# Questions on an antibody against a PIN-family toxin protein

One glutamine sits in the middle of this site, in a helical stretch of the target, and the starting antibody holds it with its own backbone at two points. The target is a putative toxin component of a toxin-antitoxin system, PIN family, from an uncultured Treponema species; the sequence may be one domain of it.

Target sequence: MKIFCVVDTNVIVSALLKRTSIPGKVVQHILAGIVIPVFSKEILSEYKEVLSRKKFSFSSKVIEDVIKMIIKNGIELSGIQTEEKPSDPKDMIFYEVTMDSRQTQDTFLVTGNIKDFPIKPFIVTPKKMMEIIEENKKGKRE

Starting antibody, heavy chain then light chain: VH: EVQLLESGGGLVQPGGSLRLSCAASGFTFSSYLMSWVRQAPGKGLEWVSAIGGYRDTTYYADSVKGRFTISRDNSKNTLYLQMNSLRAEDTAVYYCAKLSYQDDYWGQGTLVTVSS VL: DIQMTQSPSSLSASVGDRVTITCRASQSINSFLNWYQQKPGKAPKLLIYAADTLQSGVPSRFSGSGSGTDFTLTISSLQPEDFATYYCQQFHYRAGVTFGQGTKVEIK

Folding the sequences together gives this model.
């Protein structure tokens, strides 16, 4: 079974700051094409803007390569308007794109800030996402 | 457990109208994108239209835009296709479908024949 | 719009033969290609999704490969029940769903 996820920008930041971290492992599975990223134009724009901030000192080549692989391996959606709202307006697009994707397949929203979103079993931390990925690998081998 | 059952097909003259229905069960209908796919006799599959679960965003193939209207009634778990200005080339079996990147459910199809 | 072109349009083969059907997309669809089997008078049945992943209950003689624009369905040892028409399909509900024109497989 393929796993689909919408990834909060800070998970990508954490992954690039430390590739061996749990967020780093989640993003490695995305870049390898094992986990399918779901995004929108607005999400990609936020990725580009946030990753380019001088305080992180990421090279423009690394940023371009990561964004290019996310686009290559993933699915672009617009999001749908929902009645439930995240507490922070900046999180609305991530939730809306997750709900758009869930119209056709199971999709997780991966964030370190679960508290900012409605309580849902598909809104998960990077740690929980890795548990789900590992469980899916075991089911595939059996 | 997912079941889709089409109805409303029949014989109609060119320029006429028909309304197809699809009764859905076994899933939370209101949450999912639903599609119509048609197949002319002896021909391949052609996607016709889709409607989203939230806000009822609609999508149409170019061949039917302006003539066909997809809709849904979530309180009745029913998908509709209103077909106006019918042409002979609209003759097909029309399937109600729940499609995704990794799964599919289809109805049995309903035959629409457009003939003078 | 993404066009899907299948080859061949029909073929005849004997039981036990290896059968190969190809599908080409007019632009990259990554690995988001499905293969369907349809028997006369029945709705299509999903065989393979995401280019290479077998649907539950599909015999292991079926396999899929490819990414980008060029995709292949293979039946390693054709069986009498494999007489059917096969469709490739891309699913992109923003850009529309597109099927290939079909490949009819005849036994004998």
């Amino acid at each position: 079974m393929k796993i689909f996820c919408v990834v909060d920008t800070n998970v990508i930041v954490s992954a690039l700051l430390k590739r061996t971290s749990i967020p780093g492992k989640v993003v490695q599975h995305i870049l390898a094409g094992i986990v399918i990223p779901v995004f929108s134009k607005e999400i990609l724009s936020e990725y580009k803007e946030v990753l380019s901030r001088k305080k992180f000192s990421f090279s423009s080549k690394v940023i371009e390569d990561v964004i290019k692989m996310i686009i290559k391996n993933g699915i672009e959606l617009s999001g749908i308007q929902t009645e439930e709202k995240p507490s922070d307006p900046k999180d609305m697009i991530f939730y809306e794109v997750t709900m758009d994707s869930r119209q056709t397949q199971d999709t997780f929203l991966v964030t370190g800030n679960i508290k900012d979103f409605p309580i849902k079993p598909f809104i998960v931390t990077p740690k929980k996402m890795m548990e789900i990925i590992e469980e899916n690998k075991k089911g595939k081998r059996e | 457990e997912v079941q889709l059952l089409e109805s409303g097909g029949g014989l109609v003259q060119p320029g006429g109208s028909l309304r197809l229905s699809c009764a859905a069960s076994g899933f939370t209908f209101s949450s999912y994108l639903m599609s119509w796919v048609r197949q002319a006799p002896g021909k391949g599959l052609e996607w016709v239209s889709a409607i989203g679960g939230y806000r009822d965003t609609t999508y149409y193939a170019d061949s039917v835009k302006g003539r066909f209207t997809i809709s849904r009634d979530n309180s009745k778990n029913t998908l509709y296709l209103q077909m106006n200005s019918l042409r002979a080339e609209d003759t097909a079996v029309y399937y109600c479908a729940k499609l995704s990147y990794q799964d599919d459910y289809w109805g049995q199809g309903t035959l629409v024949t457009v003939s003078s | 719009d993404i066009q899907m072109t299948q080859s061949p349009s029909s073929l005849s083969a004997s039981v036990g033969d290896r059968v190969t059907i190809t599908c080409r997309a007019s632009q990259s669809i990554n690995s988001f290609l499905n293969w369907y089997q349809q028997k006369p008078g029945k709705a299509p049945k999903l065989l393979i999704y995401a280019a290479d992943t077998l649907q539950s209950g599909v015999p292991s003689r079926f396999s899929g490969s490819g990414s980008g624009t060029d995709f292949t369905l293979t039946i390693s040892s054709l069986q009498p029940e494999d007489f059917a028409t096969y469709y490739c399909q891309q699913f992109h509900y923003r850009a529309g769903v597109t099927f290939g024109q079909g490949t009819k497989v005849e036994i004998k």

Numbering runs straight along each chain. The glutamine is target Gln103. Heavy Leu33 shares a backbone-to-backbone hydrogen bond with it, and the backbone of heavy Gly53 bonds to it too. Nearby lie greasy target residues (Phe4, Ile75, Ile80) and charged ones (Lys2, Asp100).

Each round tests mutations on the incumbent, the best design so far. Structures and outcomes alike are computed: they are a prediction model's expectations, and real binding may differ.

## Heavy: aspartate in place of Tyr54, phenylalanine in place of Tyr101; light: leucine in place of Phe32 and of Ala50

Is it correct to say that this variant, mutated at heavy 54 and 101 and light 32 and 50, outperforms the incumbent in binding the target?

Incorrect; it is predicted to underperform by a wide margin, and the incumbent stays. In the incumbent, Tyr54 (CDR-H2) packs against target Ile80 and Thr82, and Tyr101 (CDR-H3) against Phe4, Ile75 and Gln105. Light Phe32 (CDR-L1) covers Ile36, Gly74 and Ile75, while Ala50 (CDR-L2) rests on Lys2. The model cannot place the mutant with confidence, so its new contacts are unreadable. Small, charged aspartate is probably a poor substitute for a ring beside Ile80, but four mutations share the blame.

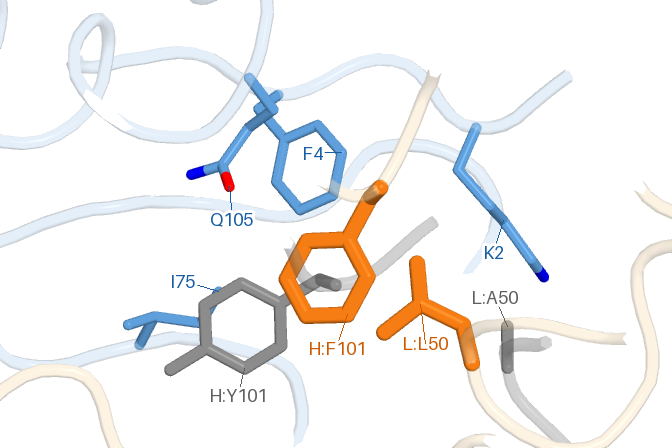
The old side chains in gray and the new in orange, for phenylalanine in place of heavy Tyr101 and leucine in place of light Ala50, with target Lys2, Phe4, Ile75 and Gln105 in blue. These views use one predicted model apiece and draw its polar contacts as dashes; the discussion ignores those that don't recur across predictions.

## Heavy: methionine in place of Gln102

Does methionine in place of heavy Gln102 favour binding or disfavour it?

It disfavours it, strongly, by the model's estimate; the incumbent stays. Gln102, in CDR-H3, uses its side chain to hydrogen-bond the backbone of target Lys2, and it also packs on Phe4. With methionine there, the model finds no placement it trusts. The likely reason is polarity: methionine's greasy side chain cannot replace that hydrogen bond. As the only mutation, it carries the whole predicted loss.

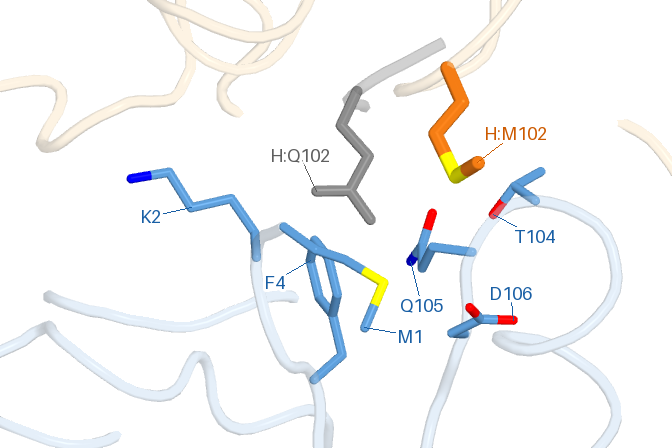
Methionine in place of heavy Gln102, with target Met1, Lys2, Phe4, Thr104, Gln105 and Asp106.

## Heavy: isoleucine in place of Tyr54, asparagine in place of Tyr101, phenylalanine in place of Gln102; light: glutamine in place of Ala50

Estimate whether this combination, at heavy 54, 101 and 102 and light 50, improves, impairs or maintains binding.

It likely impairs it, and badly; the incumbent stays. The mutations remove the tyrosines facing Ile80 and Thr82 on one side and Phe4, Ile75 and Gln105 on the other, as well as Gln102's bond to Lys2. Again the predicted pose is too uncertain to show what replaces them. Phenylalanine, like methionine, cannot supply the lost hydrogen bond, which may contribute, though the four effects cannot be separated.

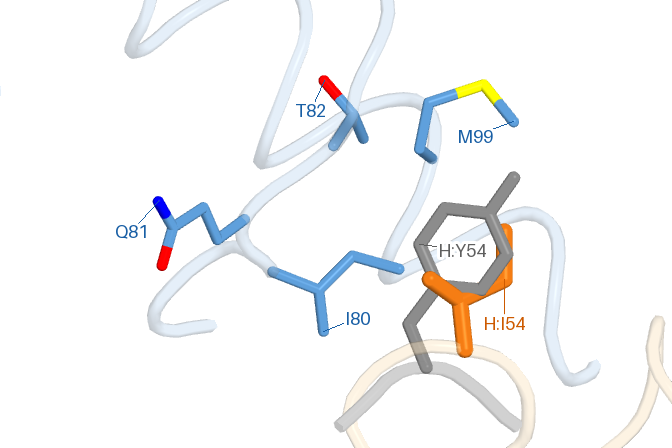
Isoleucine in place of heavy Tyr54, the variant laid onto the earlier design's pose, with target Ile80, Gln81, Thr82 and Met99.

## Heavy: leucine in place of Tyr32, arginine in place of Gly52, lysine in place of Ser100; light: leucine in place of Phe91

Label this variant, mutated at heavy 32, 52 and 100 and light 91, as gain, loss or neutral with respect to binding.

Loss, and a large one, the model predicts; the incumbent stays. Tyr32 (CDR-H1) only grazes target Arg102 and Gln103, and Gly52 (CDR-H2) comes lightly up to Gln103. Ser100 (CDR-H3) and light Phe91 (CDR-L3) both pack on Thr104. No trustworthy mutant pose emerges. Long charged side chains in place of a glycine and a serine may crowd spots already close to the target, but no single mutation can be singled out.

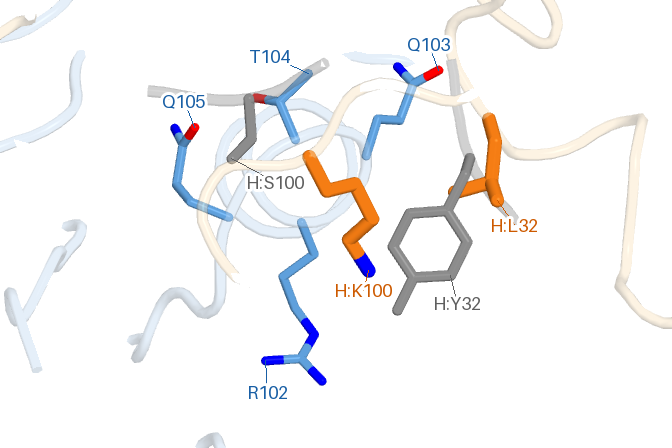
Lysine in place of heavy Ser100 and leucine in place of heavy Tyr32, with target Arg102, Gln103, Thr104 and Gln105.

## Heavy: tryptophan in place of Tyr32, glycine in place of Ser100; light: tyrosine in place of Arg94

True or false: this variant, mutated at heavy 32 and 100 and light 94, would outperform the incumbent in binding the target.

False; the two are predicted to tie, so the incumbent stays. Trp32 packs on target Gln103, Thr104 and Gln105, far more than Tyr32 touched. Gly100 keeps only a light touch on Thr104. Light Tyr94 (CDR-L3) gives up Arg94's hydrogen bond and packing at Ser78 for a hydrogen bond to Asp100. Elsewhere, heavy Tyr54 adds Met99, and heavy Arg55 bonds to the backbone of Thr82. The contacts do not explain why these additions bring no predicted gain.

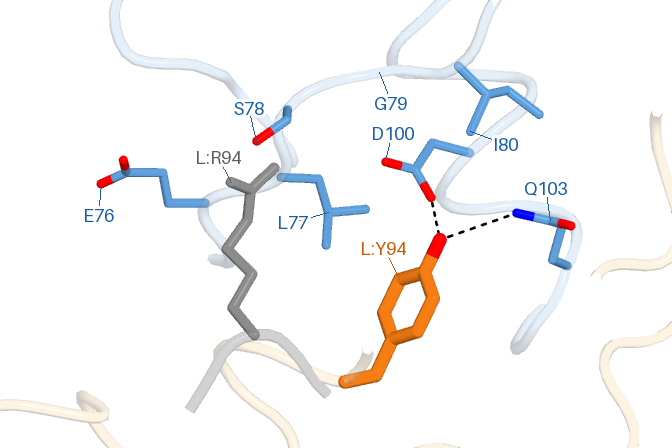
Tyrosine in place of light Arg94, with target Glu76, Leu77, Ser78, Gly79, Ile80, Asp100 and Gln103.

## Light: leucine in place of Phe32

Does leucine in place of light Phe32 strengthen or weaken the complex with the target?

It weakens it, plainly, in the model's view; the incumbent stays. Phe32 packs on target Ile36, Gly74 and Ile75, but Leu32 keeps only Ile75. Farther off, heavy Tyr54 loses Thr82 and light Tyr93 loses Thr104. Leucine is greasy too, so the likely shortfall is size and the missing aromatic ring.

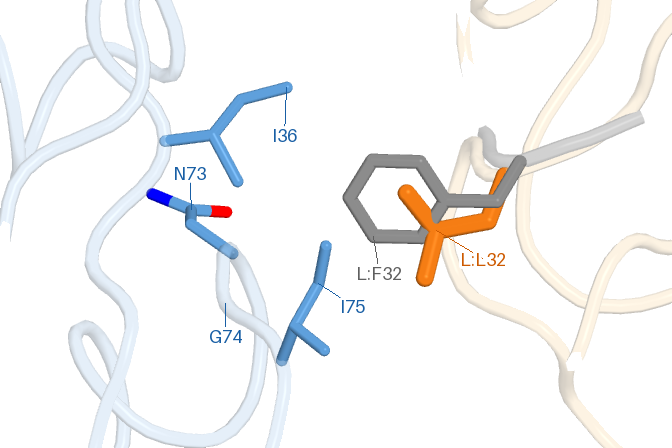
Leucine in place of light Phe32, with target Ile36, Asn73, Gly74 and Ile75.

## Heavy: glycine in place of Ser100

Is it correct to say that glycine in place of heavy Ser100 outperforms the incumbent in binding the target?

Correct; it is predicted to outperform it, and it becomes the new incumbent. Ser100 packs on target Thr104, whereas Gly100 barely reaches it; heavy Tyr54 gains Met99. Less contact at the mutated position goes with a better predicted result, perhaps because tiny glycine relieves crowding, though the contacts do not prove it. Since glycine helps alone, Trp32 and light Tyr94 together probably offset it in the earlier tie.

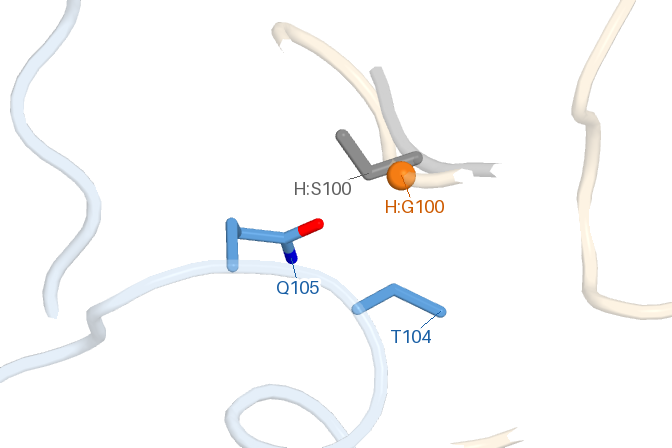
Glycine in place of heavy Ser100, with target Thr104 and Gln105.

## Heavy: lysine in place of Tyr32

Does lysine in place of heavy Tyr32 favour binding or disfavour it?

It disfavours it, by a large predicted margin; the incumbent, with Gly100, stays. There Tyr32 packs on target Gln103. With lysine the model no longer settles on a reliable pose, so there are no new contacts to compare and nothing that explains the size of the drop.

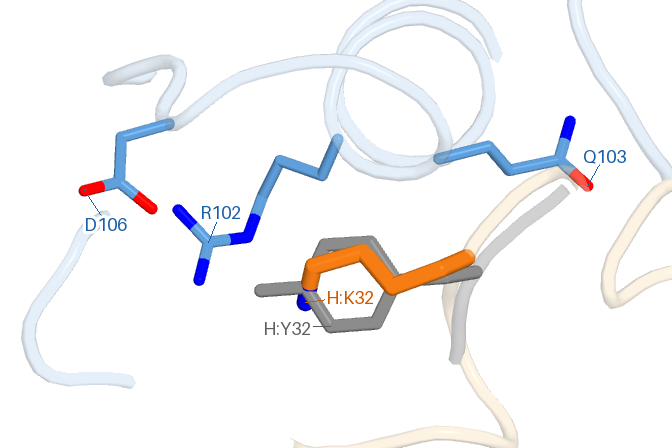
Lysine in place of heavy Tyr32, the variant laid onto the earlier design's pose, with target Arg102, Gln103 and Asp106.

## Heavy: lysine in place of Tyr32, phenylalanine in place of Leu33; light: arginine in place of His92, alanine in place of Val97

Estimate whether this set, at heavy 32 and 33 and light 92 and 97, improves, impairs or maintains binding.

It likely improves it, and all four mutations pass into the new incumbent. Lys32 now packs on target Gln103, as Tyr32 did. Phe33 keeps the backbone-to-backbone bond with Gln103 and adds packing on it. In CDR-L3, Arg92 grazes Ile75, Ala97 has no steady contact, just like Val97, and the unchanged Arg94 gains a side-chain bond to the backbone of Asp100. The larger Phe33 may help offset the lysine that fails alone, but the set does not isolate its share.

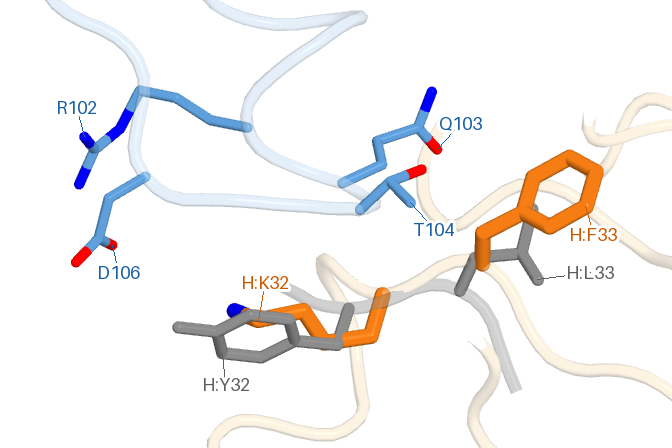
Phenylalanine in place of heavy Leu33 and lysine in place of heavy Tyr32, with target Arg102, Gln103, Thr104 and Asp106.

## Heavy: leucine in place of Arg55, threonine in place of Gly100, asparagine in place of Tyr101; light: valine in place of Tyr49

Label this variant, mutated at heavy 55, 100 and 101 and light 49, as gain, loss or neutral with respect to binding.

Loss, predicted to be large; the incumbent stays. Arg55 gives up a hydrogen bond and packing at target Gln81, and Leu55 packs on Ile80 instead. Thr100 packs on Thr104. Asn101 forms hydrogen bonds to Thr104 and Gln105 but loses the packing on Phe4, Ile75 and Gln105. Light Val49, in the framework, loses Tyr49's contact with Lys2. New bonds from Lys32 and Gln102 do not rescue the design. Small, polar asparagine probably suits the greasy Phe4 and Ile75 poorly, though the loss is shared.

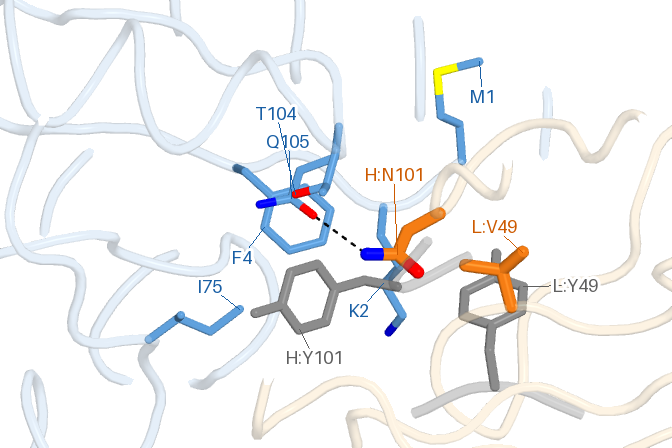
Asparagine in place of heavy Tyr101 and valine in place of light Tyr49, with target Met1, Lys2, Phe4, Ile75, Thr104 and Gln105.

## Heavy: isoleucine in place of Tyr54, tyrosine in place of Asp103; light: valine in place of Tyr49

True or false: this variant, mutated at heavy 54 and 103 and light 49, would outperform the incumbent in binding the target.

False; it would underperform by a wide margin, the model expects, and the incumbent stays. Tyr54 packs on target Ile80 and Gln103, but Ile54 only skims Ser78 and Gly79. Tyr103 gains bonds to Thr104 and Asp106 and packs on both and on Gln105, where Asp103 merely grazed Thr104. Val49 again loses Lys2. The whole pose shifts, and heavy Phe33 and Gly53 lose their bonds to Gln103. Bulky Tyr103 may contribute to that shift, but the three mutations cannot be untangled.

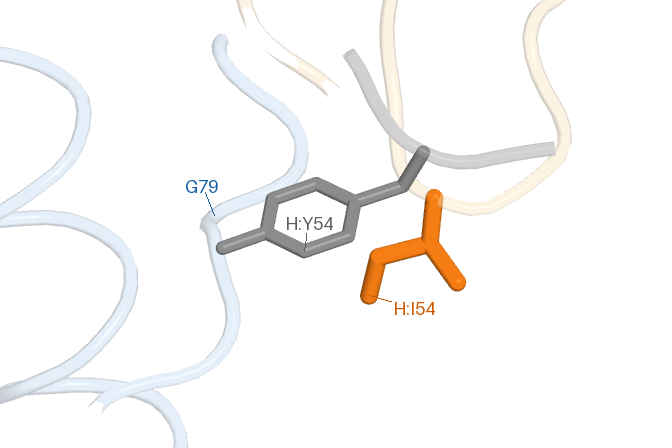
Isoleucine in place of heavy Tyr54, the old binder laid onto the new pose, with target Gly79.

## Heavy: serine in place of Gly52, glycine in place of Asp56; light: glutamine in place of Ser31

Does this trio, at heavy 52 and 56 and light 31, strengthen or weaken the complex with the target?

It strengthens it, the model predicts, and the trio joins the new incumbent. Light Gln31 (CDR-L1) hydrogen-bonds the backbone of target Asn73, where Ser31 had no steady contact. Ser52 grazes Ile80 as well as Gln103. Position 56 touches nothing steadily before or after, and heavy Tyr54 loses its packing on Gln103. Glutamine's longer polar side chain offers a plausible reason for the gain, though the trio shares the credit.

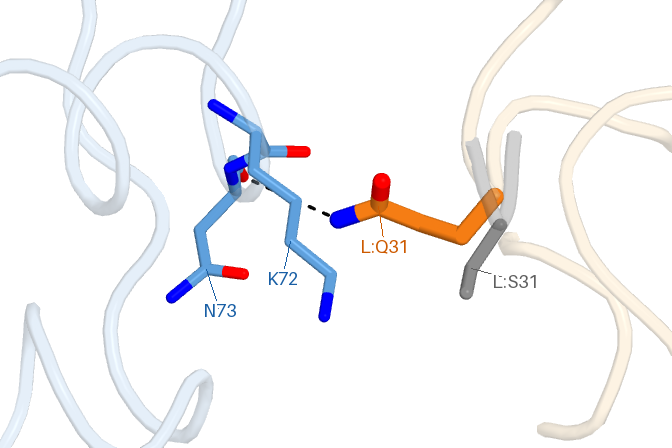
Glutamine in place of light Ser31, with target Lys72 and Asn73.

## Heavy: aspartate in place of Ser31, arginine in place of Gly53, phenylalanine in place of Leu99; light: glutamine in place of Asn30

Is it correct to say that this variant, mutated at heavy 31, 53 and 99 and light 30, outperforms the incumbent in binding the target?

Incorrect; it is predicted to underperform badly, and the incumbent stays. Arg53 keeps the backbone bond to target Gln103 and adds packing on it and Ile80, but neighbouring Tyr54 loses Ile80 and Thr82. Light Gln30 gains a bond to the backbone of Lys72. Asp31 and Phe99 make only light contacts, as their predecessors did. Large Arg53 probably displaces Tyr54, yet the other mutations may also contribute.

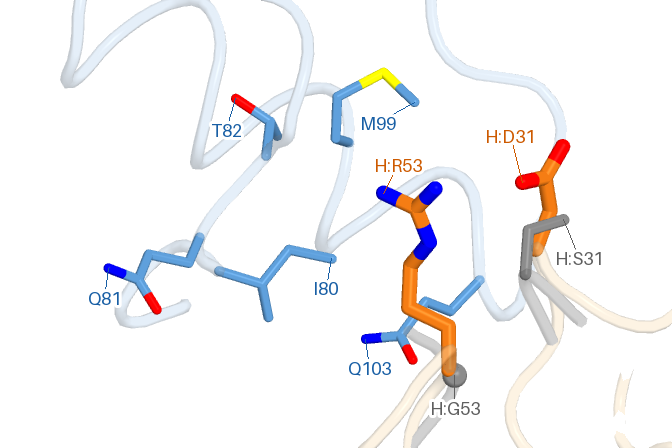
Arginine in place of heavy Gly53 and aspartate in place of heavy Ser31, with target Ile80, Gln81, Thr82, Met99 and Gln103.

## Heavy: histidine in place of Ser52, glutamate in place of Asp103; light: histidine in place of Phe32

Does this variant, mutated at heavy 52 and 103 and light 32, favour binding or disfavour it?

It disfavours it, a plain predicted loss; the incumbent stays. Heavy His52 gains packing on target Ile80 and Gln103 and a hydrogen bond to Gln103, while Glu103 loses its faint touch on Thr104. Light His32 bonds to the backbone of Gly74 and keeps Ile75 but gives up Ile36. Heavy Tyr101 also loses Ile75, and a new salt bridge from light Asp52 to Lys2 does not compensate. Histidine is more polar than phenylalanine, so it probably suits this greasy patch less, though three mutations came together.

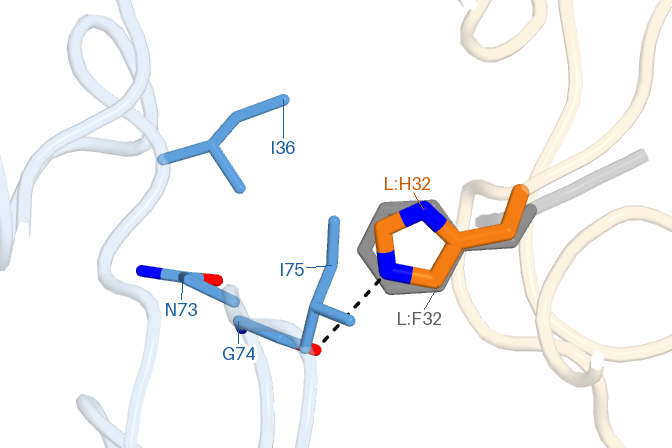
Histidine in place of light Phe32, with target Ile36, Asn73, Gly74 and Ile75.

## Light: glutamine in place of Arg94

Estimate whether glutamine in place of light Arg94 improves, impairs or maintains binding.

It likely impairs it, severely; the incumbent stays. In this incumbent Arg94 forms a salt bridge with target Asp100, bonds to that residue's backbone and hydrogen-bonds Thr104. Gln94 only packs on Thr104, joined there by light Phe91. Glutamine carries no charge, so it cannot restore the salt bridge, the likeliest reason for the predicted loss.

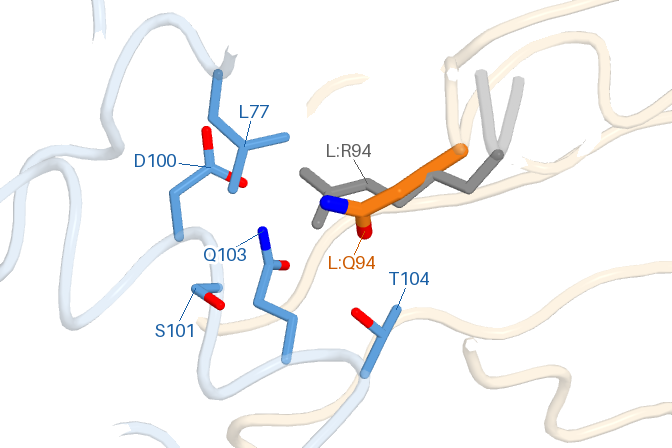
Glutamine in place of light Arg94, with target Leu77, Asp100, Ser101, Gln103 and Thr104.

## The overall best design

The best design is the incumbent that gained heavy Ser52 and Gly56 and light Gln31. It also carries heavy Lys32, Phe33 and Gly100 and light Arg92 and Ala97. It is predicted to be far better than the start, with a confidently modelled interface.

Final antibody, heavy chain then light chain: VH: EVQLLESGGGLVQPGGSLRLSCAASGFTFSSKFMSWVRQAPGKGLEWVSAISGYRGTTYYADSVKGRFTISRDNSKNTLYLQMNSLRAEDTAVYYCAKLGYQDDYWGQGTLVTVSS VL: DIQMTQSPSSLSASVGDRVTITCRASQSINQFLNWYQQKPGKAPKLLIYAADTLQSGVPSRFSGSGSGTDFTLTISSLQPEDFATYYCQQFRYRAGATFGQGTKVEIK

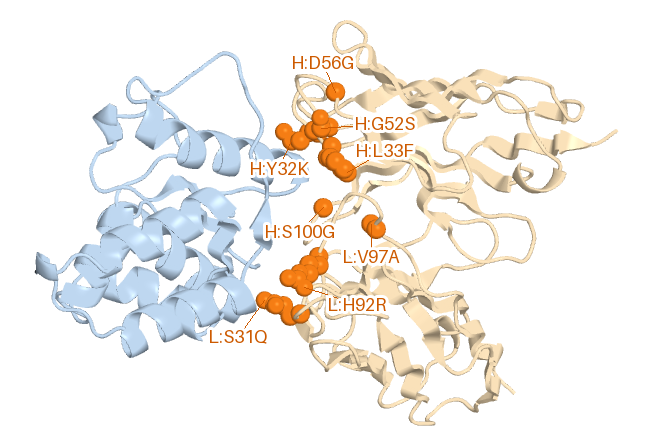
The whole final complex, target in pale blue and binder in pale orange, with the side chains that differ from the start as orange spheres.

## What this target wants from a binder

The predictions favour keeping the backbone of heavy 33 and 53 bonded to target Gln103, with an aromatic residue at 33 and a small one at 53. They favour glycine at heavy 100, the clearest single gain. Heavy 102 wants a side chain that can hydrogen-bond the backbone of Lys2; methionine alone fails there.

Light 32 wants phenylalanine's full ring against Ile36, Gly74 and Ile75, since leucine alone falls short. Light 94 wants a positive charge facing Asp100 once that salt bridge has formed. Glutamine at light 31, bonding to Asn73's backbone, looks useful but is untested alone.

Tyrosines at heavy 54 and 101 and at light 49 also look worth keeping. Every variant replacing them is predicted to lose, though always alongside other mutations. Lysine at heavy 32 depends on its company: it fails alone and succeeds with Phe33 and two light-chain mutations.

Best avoided, on these predictions, are bulk at heavy 53 and 100, greasy side chains at heavy 102, and the loss of charge at light 94. New contacts alone are a poor guide: several losing variants gain hydrogen bonds while giving up established packing.